Nanobody designs against the flagellar protein FliT

A leucine on one helix of FliT, a flagellar protein from Rhodocyclales, lay beneath the first two binding loops of the starting nanobody. All structures and effects on binding described here were computed, and none was tested experimentally.

Target sequence: MLTPEICAAMYQCYASMLTAAQNNDLEALSAHEHTLAQLRMRAVEQHTPIELNRESIETMQAQIARMLEIDAQILEYVGPLLEETRKLLSGSVKDRAVRNAYRSAEF

Starting nanobody: QVQLQESGGGLVQAGGSLRLSCVASGRSVEDLTTVWFRQAPGKERKFVAAIYSGVTAYAESVKGRFTISRDNAKNTVHLQMNSLKPEDTAVYYCHSKDFWTGDGYWGKGTQVTVSS

Modelled complex:
């Protein structure tokens, strides 16, 4: 479940990723991608329903909209290189069971 | 193992409309961030519109003319393009990213040509 705290952390991570991409800093971009993966795992593991007020919902919606724009900008600029790296990690192993174990270890 | 198939492109006169579709298989579109890009001949690929969980974003050049929407029953994302201009001529690609894993997938593209 996506919480306001996790959403805000993901948004900050996307903002940092955009800066890294604009500076051709692939090491920083990779580190932020790792952080983003950990935040996604935390959101998947969050099972407790959270009551959200209108302000929190509006803030999360604005953050999601901005993350959509940032992700698109990164894909325009560095997407082919990042997509090739992602394929190498997952596409070099064709066995589903091995792929699932490897993907889980990626955090 | 998500596959994306675009359709709905074609030739249309300026001022006309087209509706593009991006059909996903292997994953529910509810779990995908879907982005439309376009690439004109000799130009870089450019953002058009995106959708995730009811949240949408648009490039400034298409606001008010294009509408992105999701049809969960057909596992499809649509791009309704109205008031088309010759500068909208491009190959349109859908890109989907699994929101929860970060894995990304590209369609093969569909040609849109807007004549004067």
């Amino acid at each position: 479940m996506l919480t306001p705290e996790i959403c805000a952390a993901m948004y900050q991570c996307y903002a940092s990723m955009l800066t890294a991409a604009q500076n051709n800093d692939l090491e920083a971009l990779s580190a932020h991608e790792h952080t983003l993966a950990q935040l996604r795992m935390r959101a998947v593991e969050q099972h407790t329903p959270i009551e959200l007020n209108r302000e929190s919902i509006e803030t999360m919606q604005a953050q999601i909209a901005r993350m959509l724009e940032i992700d698109a900008q990164i894909l325009e600029y560095v997407g082919p290189l990042l997509e090739e790296t992602r394929k190498l990690l997952s596409g070099s192993v064709k066995d589903r069971a091995v792929r699932n174990a490897y993907r889980s270890a990626e955090f | 193992q998500v596959q994306l198939q675009e359709s709905g492109g074609g030739l249309v006169q300026a001022g006309g409309s087209l509706r593009l579709s991006c059909v996903a298989s292997g994953r529910s579109v509810e779990d995908l961030t879907t982005v439309w890009f376009r690439q004109a001949p000799g130009k870089e690929r450019k953002f058009v519109a995106a959708i995730y969980s009811g949240v949408t974003a648009y490039a400034e050049s298409v606001k008010g003319r294009f509408t992105i929407s999701r049809d969960n029953a057909k596992n499809t994302v649509h791009l309704q393009m109205n008031s088309l201009k010759p500068e909208d001529t491009a190959v349109y690609y859908c890109h989907s990213k699994d929101f929860w894993t970060g894995d990304g997938y590209w369609g093969k593209g569909t040609q849109v040509t807007v004549s004067s």

Residues are numbered sequentially along each chain, without an antibody numbering scheme. That leucine, target Leu68, was covered by binder Thr33, Ala50 and Tyr52. Farther along the helix, the binder's framework Phe37 and Phe47 rested on target Ala72, while Lys97 in CDR3 paired with target Asp71. Each design was compared with the baseline, the best design up to that point. Changes always refer to binder residues.

For Thr56Met with Gly104Glu, the predicted change in binding was a decrease. In CDR3, Glu104 formed a salt bridge with target Arg86, where glycine had made no lasting contact. In CDR2, Met56 only grazed target Ala65, and binder Phe37 lost its contact with target Glu76. The new charge pair, possibly weakened by exposure to water, was not enough to improve the design.

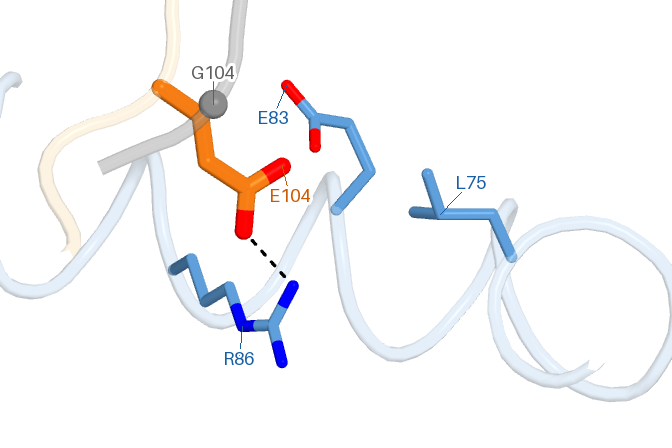
Gly104Glu near target Leu75, Glu83 and Arg86, with the old side chain gray, the new one orange and target residues blue. Each close-up shows one of several predicted models, with close polar atoms joined by dashes; the text follows the consensus of the predictions, so the two can differ.

Where Phe99Trp, Gly102Gln and Asp103Trp were made in CDR3, predicted affinity slipped. Trp99 kept target Met10 and reached Met67, but lost the backbone hydrogen bond to Arg40. Gln102 bonded to target Glu33, while Trp103 gave up a salt bridge with target Arg103 for glancing contacts. The added bulk may not have repaid the lost polar interactions.

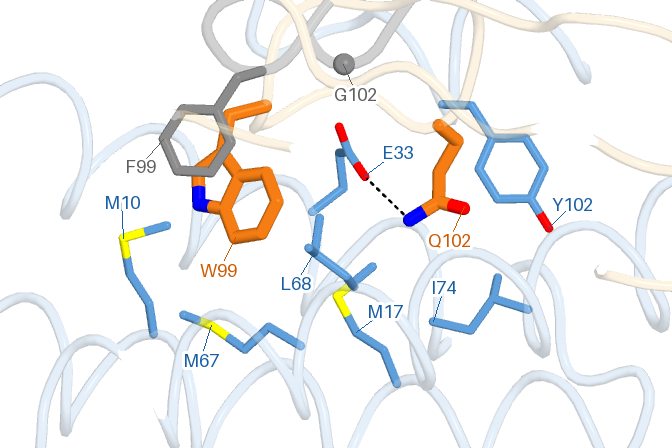
Phe99Trp and Gly102Gln with target Met10, Glu33 and Met67.

Val35Ile, Val55Asn and Ala57Thr, set against the baseline, left it a large predicted advantage. The variant could not be placed reliably on the target. In the baseline, Val35 in CDR1 skimmed target Ala72, Val55 lay against Gln61, Ile64 and Ala65, and Ala57 met Glu69. More polar side chains may have suited those CDR2 positions poorly, though no single change could be blamed.

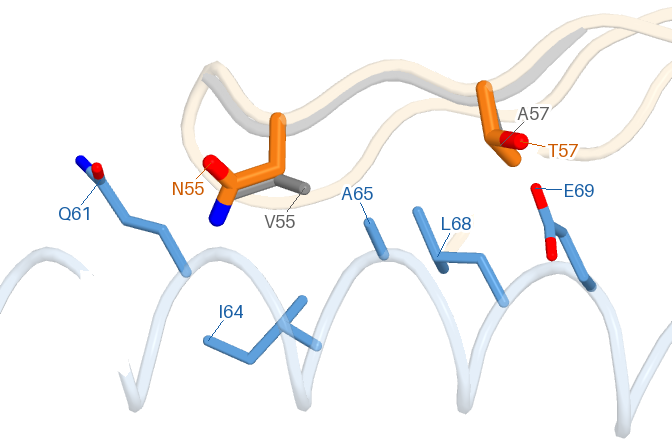
Val55Asn and Ala57Thr, overlaid on the baseline pose, with target Gln61, Ile64, Ala65 and Glu69.

With Val55Tyr and Thr101Asp, the computed effect on binding was a decrease. Tyr55 retained target Gln61 and Ile64 but lost Ala65, and Asp101 in CDR3, like the threonine, only brushed target Arg40. The binder shifted: Phe99 moved from target Met10 to Leu68, and Trp100 left Ala43 and Val44 for Met10 and Arg40. The large ring may have fitted the helix less well than valine.

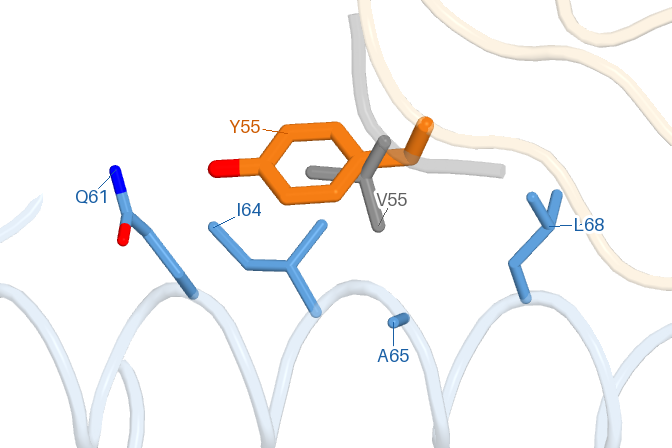
Val55Tyr beside target Gln61, Ile64 and Ala65.

When Val55Ser, Thr101Asp and Gly104Gln were combined, modeled affinity fell sharply. Ser55 hydrogen-bonded to the backbone of target Gln61 and kept Ile64, but lost Ala65. Asp101 again gained nothing from target Arg40, and Gln104 only skirted Leu75 and Ala105. The pose moved and binder Phe37 lost target Glu76, so the new bond came with an apparently poorer overall fit.

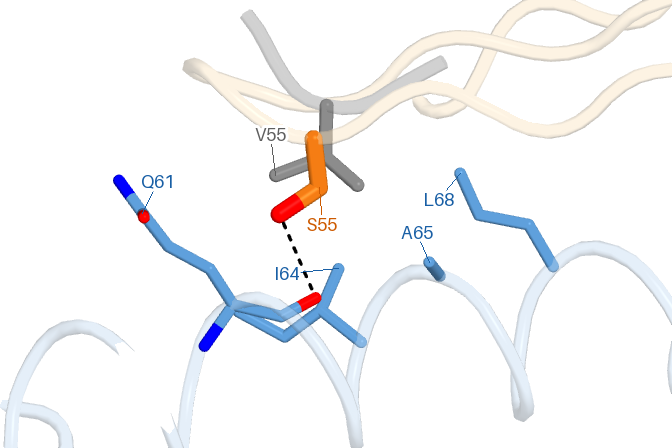
Val55Ser beside target Gln61, Ile64 and Ala65.

Comparing Ala57Met, Lys97Leu and Gly104His with the baseline gave the baseline a wide predicted lead. No dependable binding arrangement emerged. Lys97 had sat near the like charge of target Arg40, but it also formed the salt bridge with Asp71. Leucine would remove both the repulsion and the attraction, plausibly at a net cost, although the other changes could have contributed.

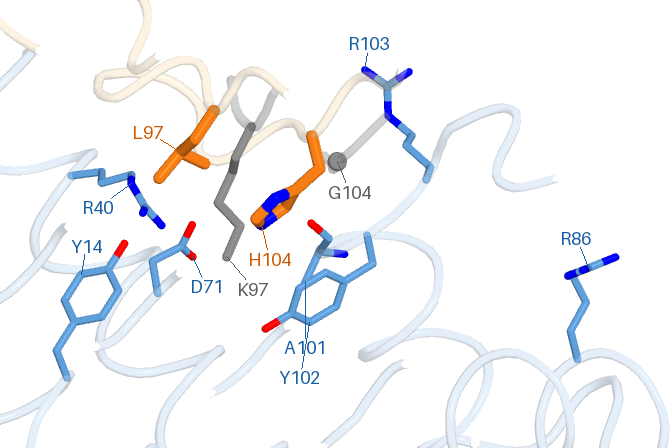
Lys97Leu and Gly104His with target Tyr14, Arg40, Asp71 and Tyr102.

For Ala50Tyr with Gly104Ser, the predicted result was a large decrease in binding. The complex was too uncertain for new contacts to be read. Ala50 in CDR2 had touched target Leu68 with just a methyl group, so there was probably little room for a tyrosine. Any effect of Ser104 could not be separated out.

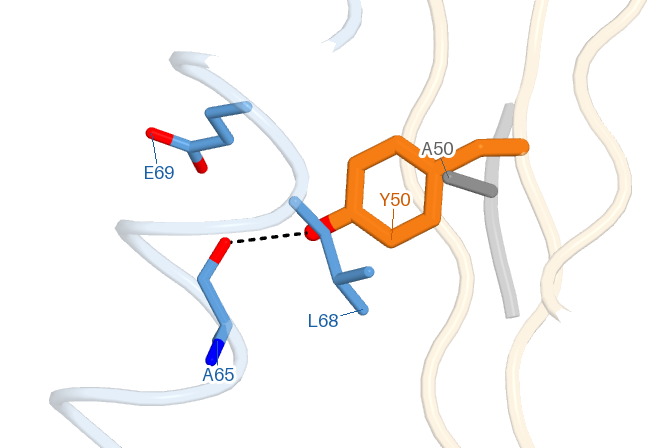
Ala50Tyr near target Ala65, Leu68 and Glu69.

Where Ala50Leu and Tyr52Phe were made, expected affinity dropped steeply. Both original residues had lain against target Leu68, and the variant found no convincing position. The replacements were nonpolar, so hydrophobicity alone did not satisfy this patch. Leucine may have crowded it, or the tyrosine hydroxyl may have mattered in a way the contacts did not reveal.

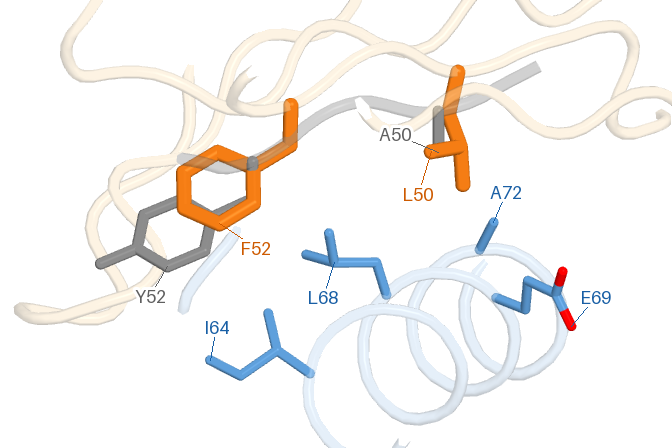
Ala50Leu and Tyr52Phe around target Ile64, Leu68 and Ala72.

Glu30Asp with Gly104Met, weighed against the baseline, put the predicted advantage with the variant. Met104 settled against target Leu75 and Tyr102, a surface the glycine had left unused and one suited to a flexible nonpolar chain. Position 30 in CDR1 made no persistent contact before or after. Methionine was therefore the likelier cause, though it was not tested alone. Both changes entered the baseline.

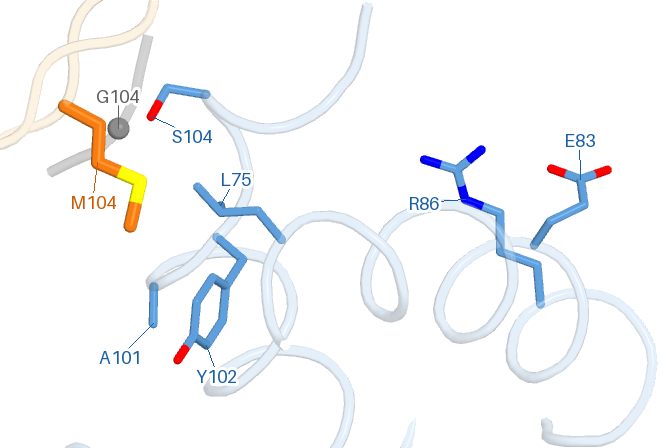
Gly104Met with target Leu75, Ala101 and Tyr102.

For Tyr52Leu, Val55Gly and Lys97Arg, the computed outcome was a large loss of binding. The model gave no trustworthy complex. The first two changes removed an aromatic ring from target Ile64 and Leu68 and a whole side chain from Gln61, Ile64 and Ala65. Arginine kept the charge that paired with target Asp71, but its broader tip may have fitted badly near Arg40.

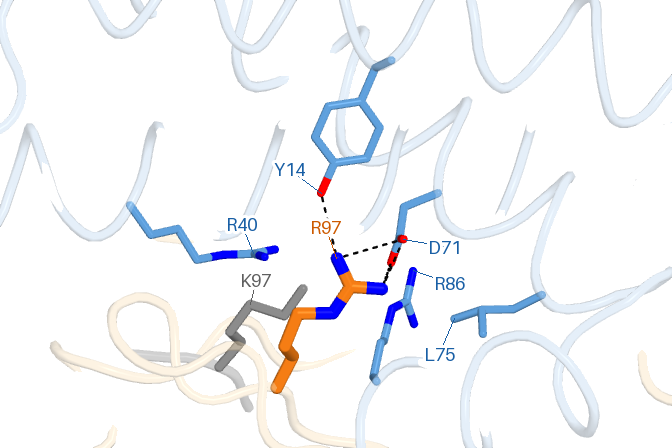
Lys97Arg among target Tyr14, Arg40 and Asp71.

Once Val55Met, Trp100Leu and Thr101Tyr were introduced, predicted affinity sank far below the baseline. The binder's placement was unresolved. Trp100 had covered target Ala43 and Val44, and leucine offered less surface there. Methionine replaced compact Val55 with a longer chain, and tyrosine added bulk near target Arg40. Any of these might have disturbed the fit.

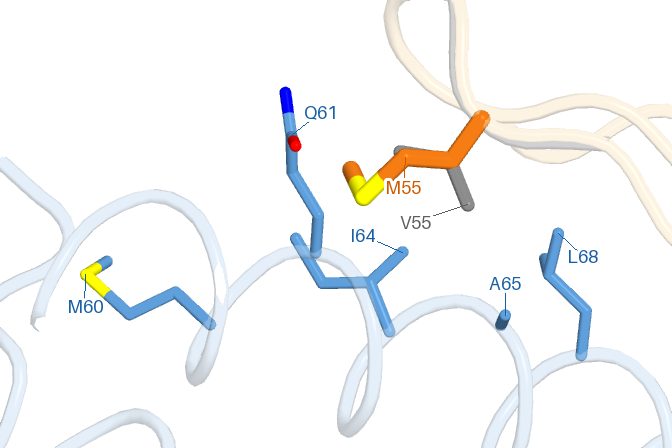
Val55Met, superimposed on the baseline pose, with target Gln61, Ile64 and Ala65.

Val55Tyr with Lys97Asn, compared with the baseline, left the baseline far ahead in predicted binding. No credible pose was found. Tyr55 had still allowed a modeled complex in an earlier design, which cast suspicion on Asn97, although the backgrounds differed. Short, neutral asparagine could not reproduce the salt bridge to target Asp71.

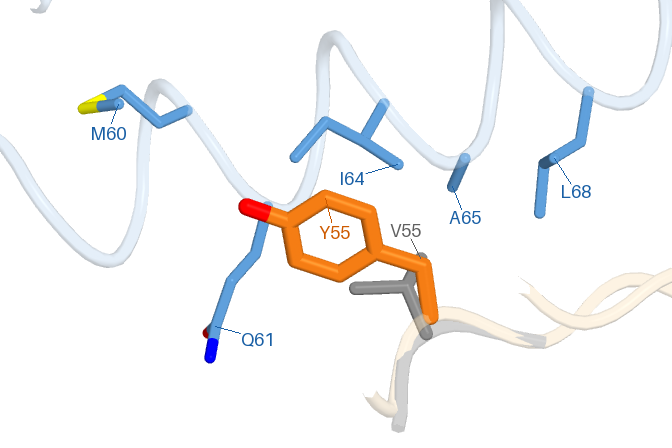
Val55Tyr, placed on the baseline pose, near target Gln61, Ile64 and Ala65.

For Thr33Ile with Val35Ile in CDR1, the predicted change in binding was an increase. Ile33 kept the contact with target Leu68 and made it fully nonpolar. Ile35 pressed against target Asp71 and Ala72, where valine had only skimmed Ala72, although binder Met104 lost target Leu75. Slightly larger side chains seemed to fill space along the helix, and both were carried forward. Ile35 was thus acceptable without its earlier companions, Asn55 and Thr57.

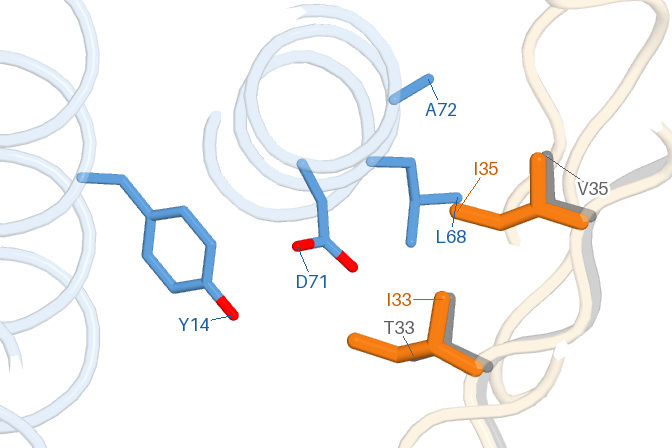
Thr33Ile and Val35Ile against target Leu68, Asp71 and Ala72.

Where Val55Ser and Trp100Tyr were made, modeled affinity declined. Ser55 again bonded to the backbone of target Gln61, this time keeping both Ile64 and Ala65, and Tyr100 still covered Ala43 and Val44. Binder Trp106 lost its contact with target Ser104. The contacts explained little, though both replacements offered less nonpolar surface.

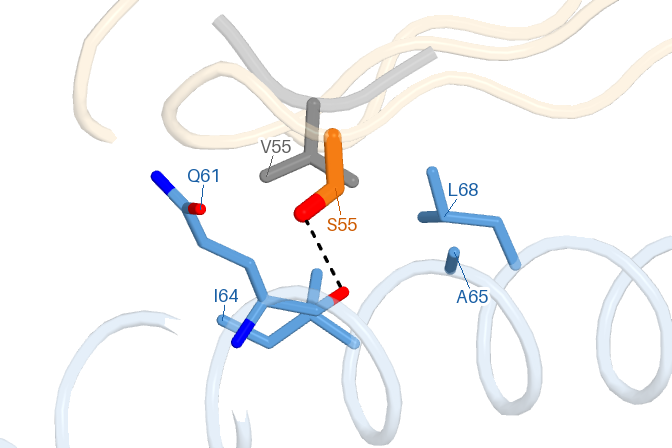
Val55Ser next to target Gln61, Ile64 and Ala65.

Ser53Asn, His95Trp and Asp103Ala, measured against the baseline in the model, gave the advantage to the variant. At the base of CDR3, Trp95 kept histidine's contact with target Leu75 and extended to Asp71, probably covering the helix more fully with its larger ring. Positions 53 and 103 had no stable contact before or after, since Asp103's original salt bridge had already lapsed. All three changes joined the baseline.

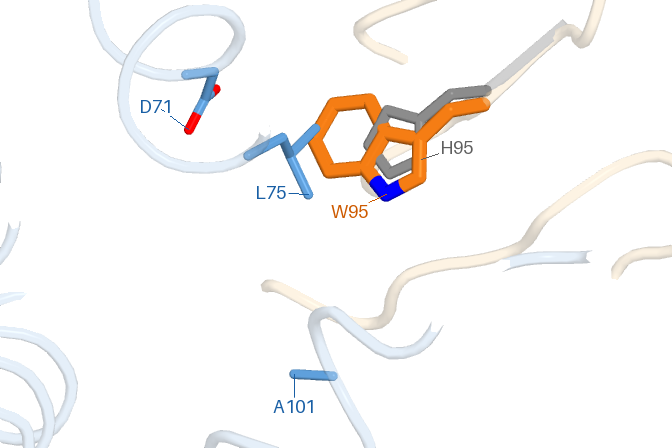
His95Trp with target Asp71, Leu75 and Ala101.

With Ala50Ser and Thr101Lys, the expected effect on binding was a large decrease. The variant had no well-defined pose. Serine would put a hydroxyl against target Leu68, and lysine a positive charge near target Arg40. Either could have been costly. Together with the tyrosine and leucine designs, this suggested that position 50 needed to be both small and nonpolar.

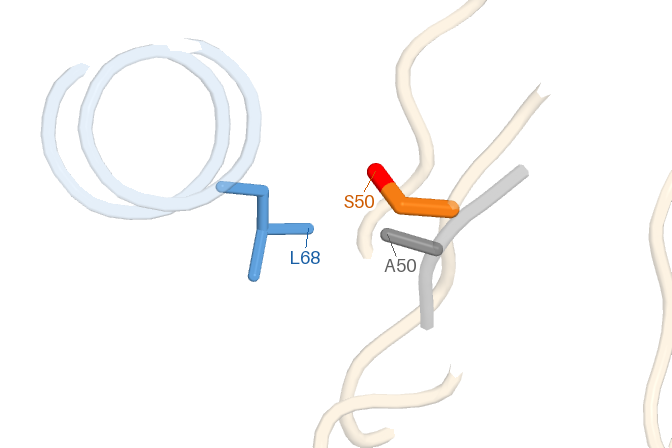
Ala50Ser beside target Leu68.

When Ile35Val and Trp95His restored two starting residues, predicted affinity slipped. Both positions lost contact with target Asp71, and Val35 again only skimmed Ala72. Binder Met104 regained target Leu75, but Lys97 lost a hydrogen bond to target Tyr14. The reversal supported the larger side chains as a pair, without dividing the credit between them.

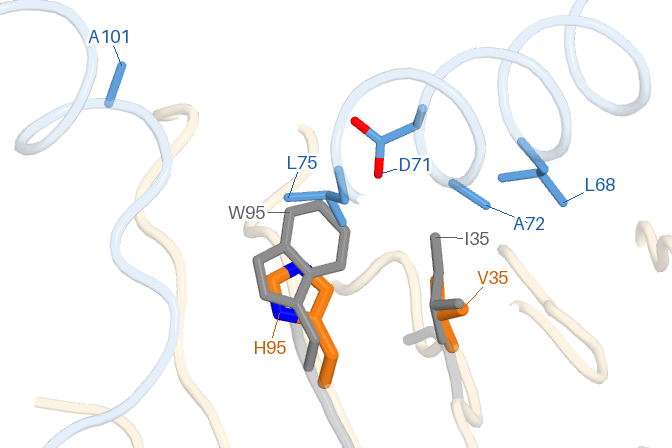
Ile35Val and Trp95His with target Asp71, Ala72 and Leu75.

The best design overall carried Glu30Asp, Thr33Ile, Val35Ile, Ser53Asn, His95Trp, Asp103Ala and Gly104Met. It was predicted to bind far better than the starting nanobody, and its interface was modeled with confidence.

Best design: QVQLQESGGGLVQAGGSLRLSCVASGRSVDDLITIWFRQAPGKERKFVAAIYNGVTAYAESVKGRFTISRDNAKNTVHLQMNSLKPEDTAVYYCWSKDFWTGAMYWGKGTQVTVSS

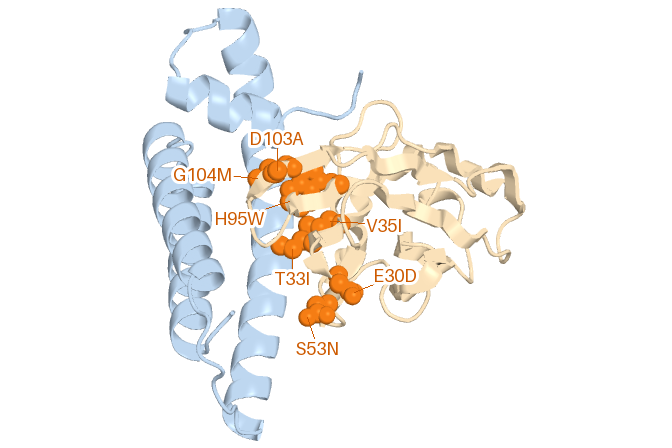
The whole complex, with the target pale blue, the binder pale orange and side chains that differ from the start as orange spheres.

The predictions favored close, largely nonpolar coverage of the target helix from Gln61 to Glu76. Target Leu68 was best served by binder Ile33, a small Ala50 and an aromatic Tyr52, with compact Val55 over target Ile64 and Ala65. Around target Asp71, Ala72 and Leu75, they favored the fuller Ile35 and Trp95 beside framework Phe37 and Phe47. Binder Lys97 supplied a salt bridge to target Asp71 and a hydrogen bond to Tyr14. At the edges, aromatic Phe99 and Trp100 covered target Leu2, Met10 and Ala43, while nonpolar Met104 lay against Ala101 and Tyr102.

The predictions argued against bulk or polarity at binder position 50, against replacing Val55 or Lys97, and against trading nonpolar fit for an isolated hydrogen bond or salt bridge. Because every design combined changes, these preferences were firmer for groups of residues than for any one alone.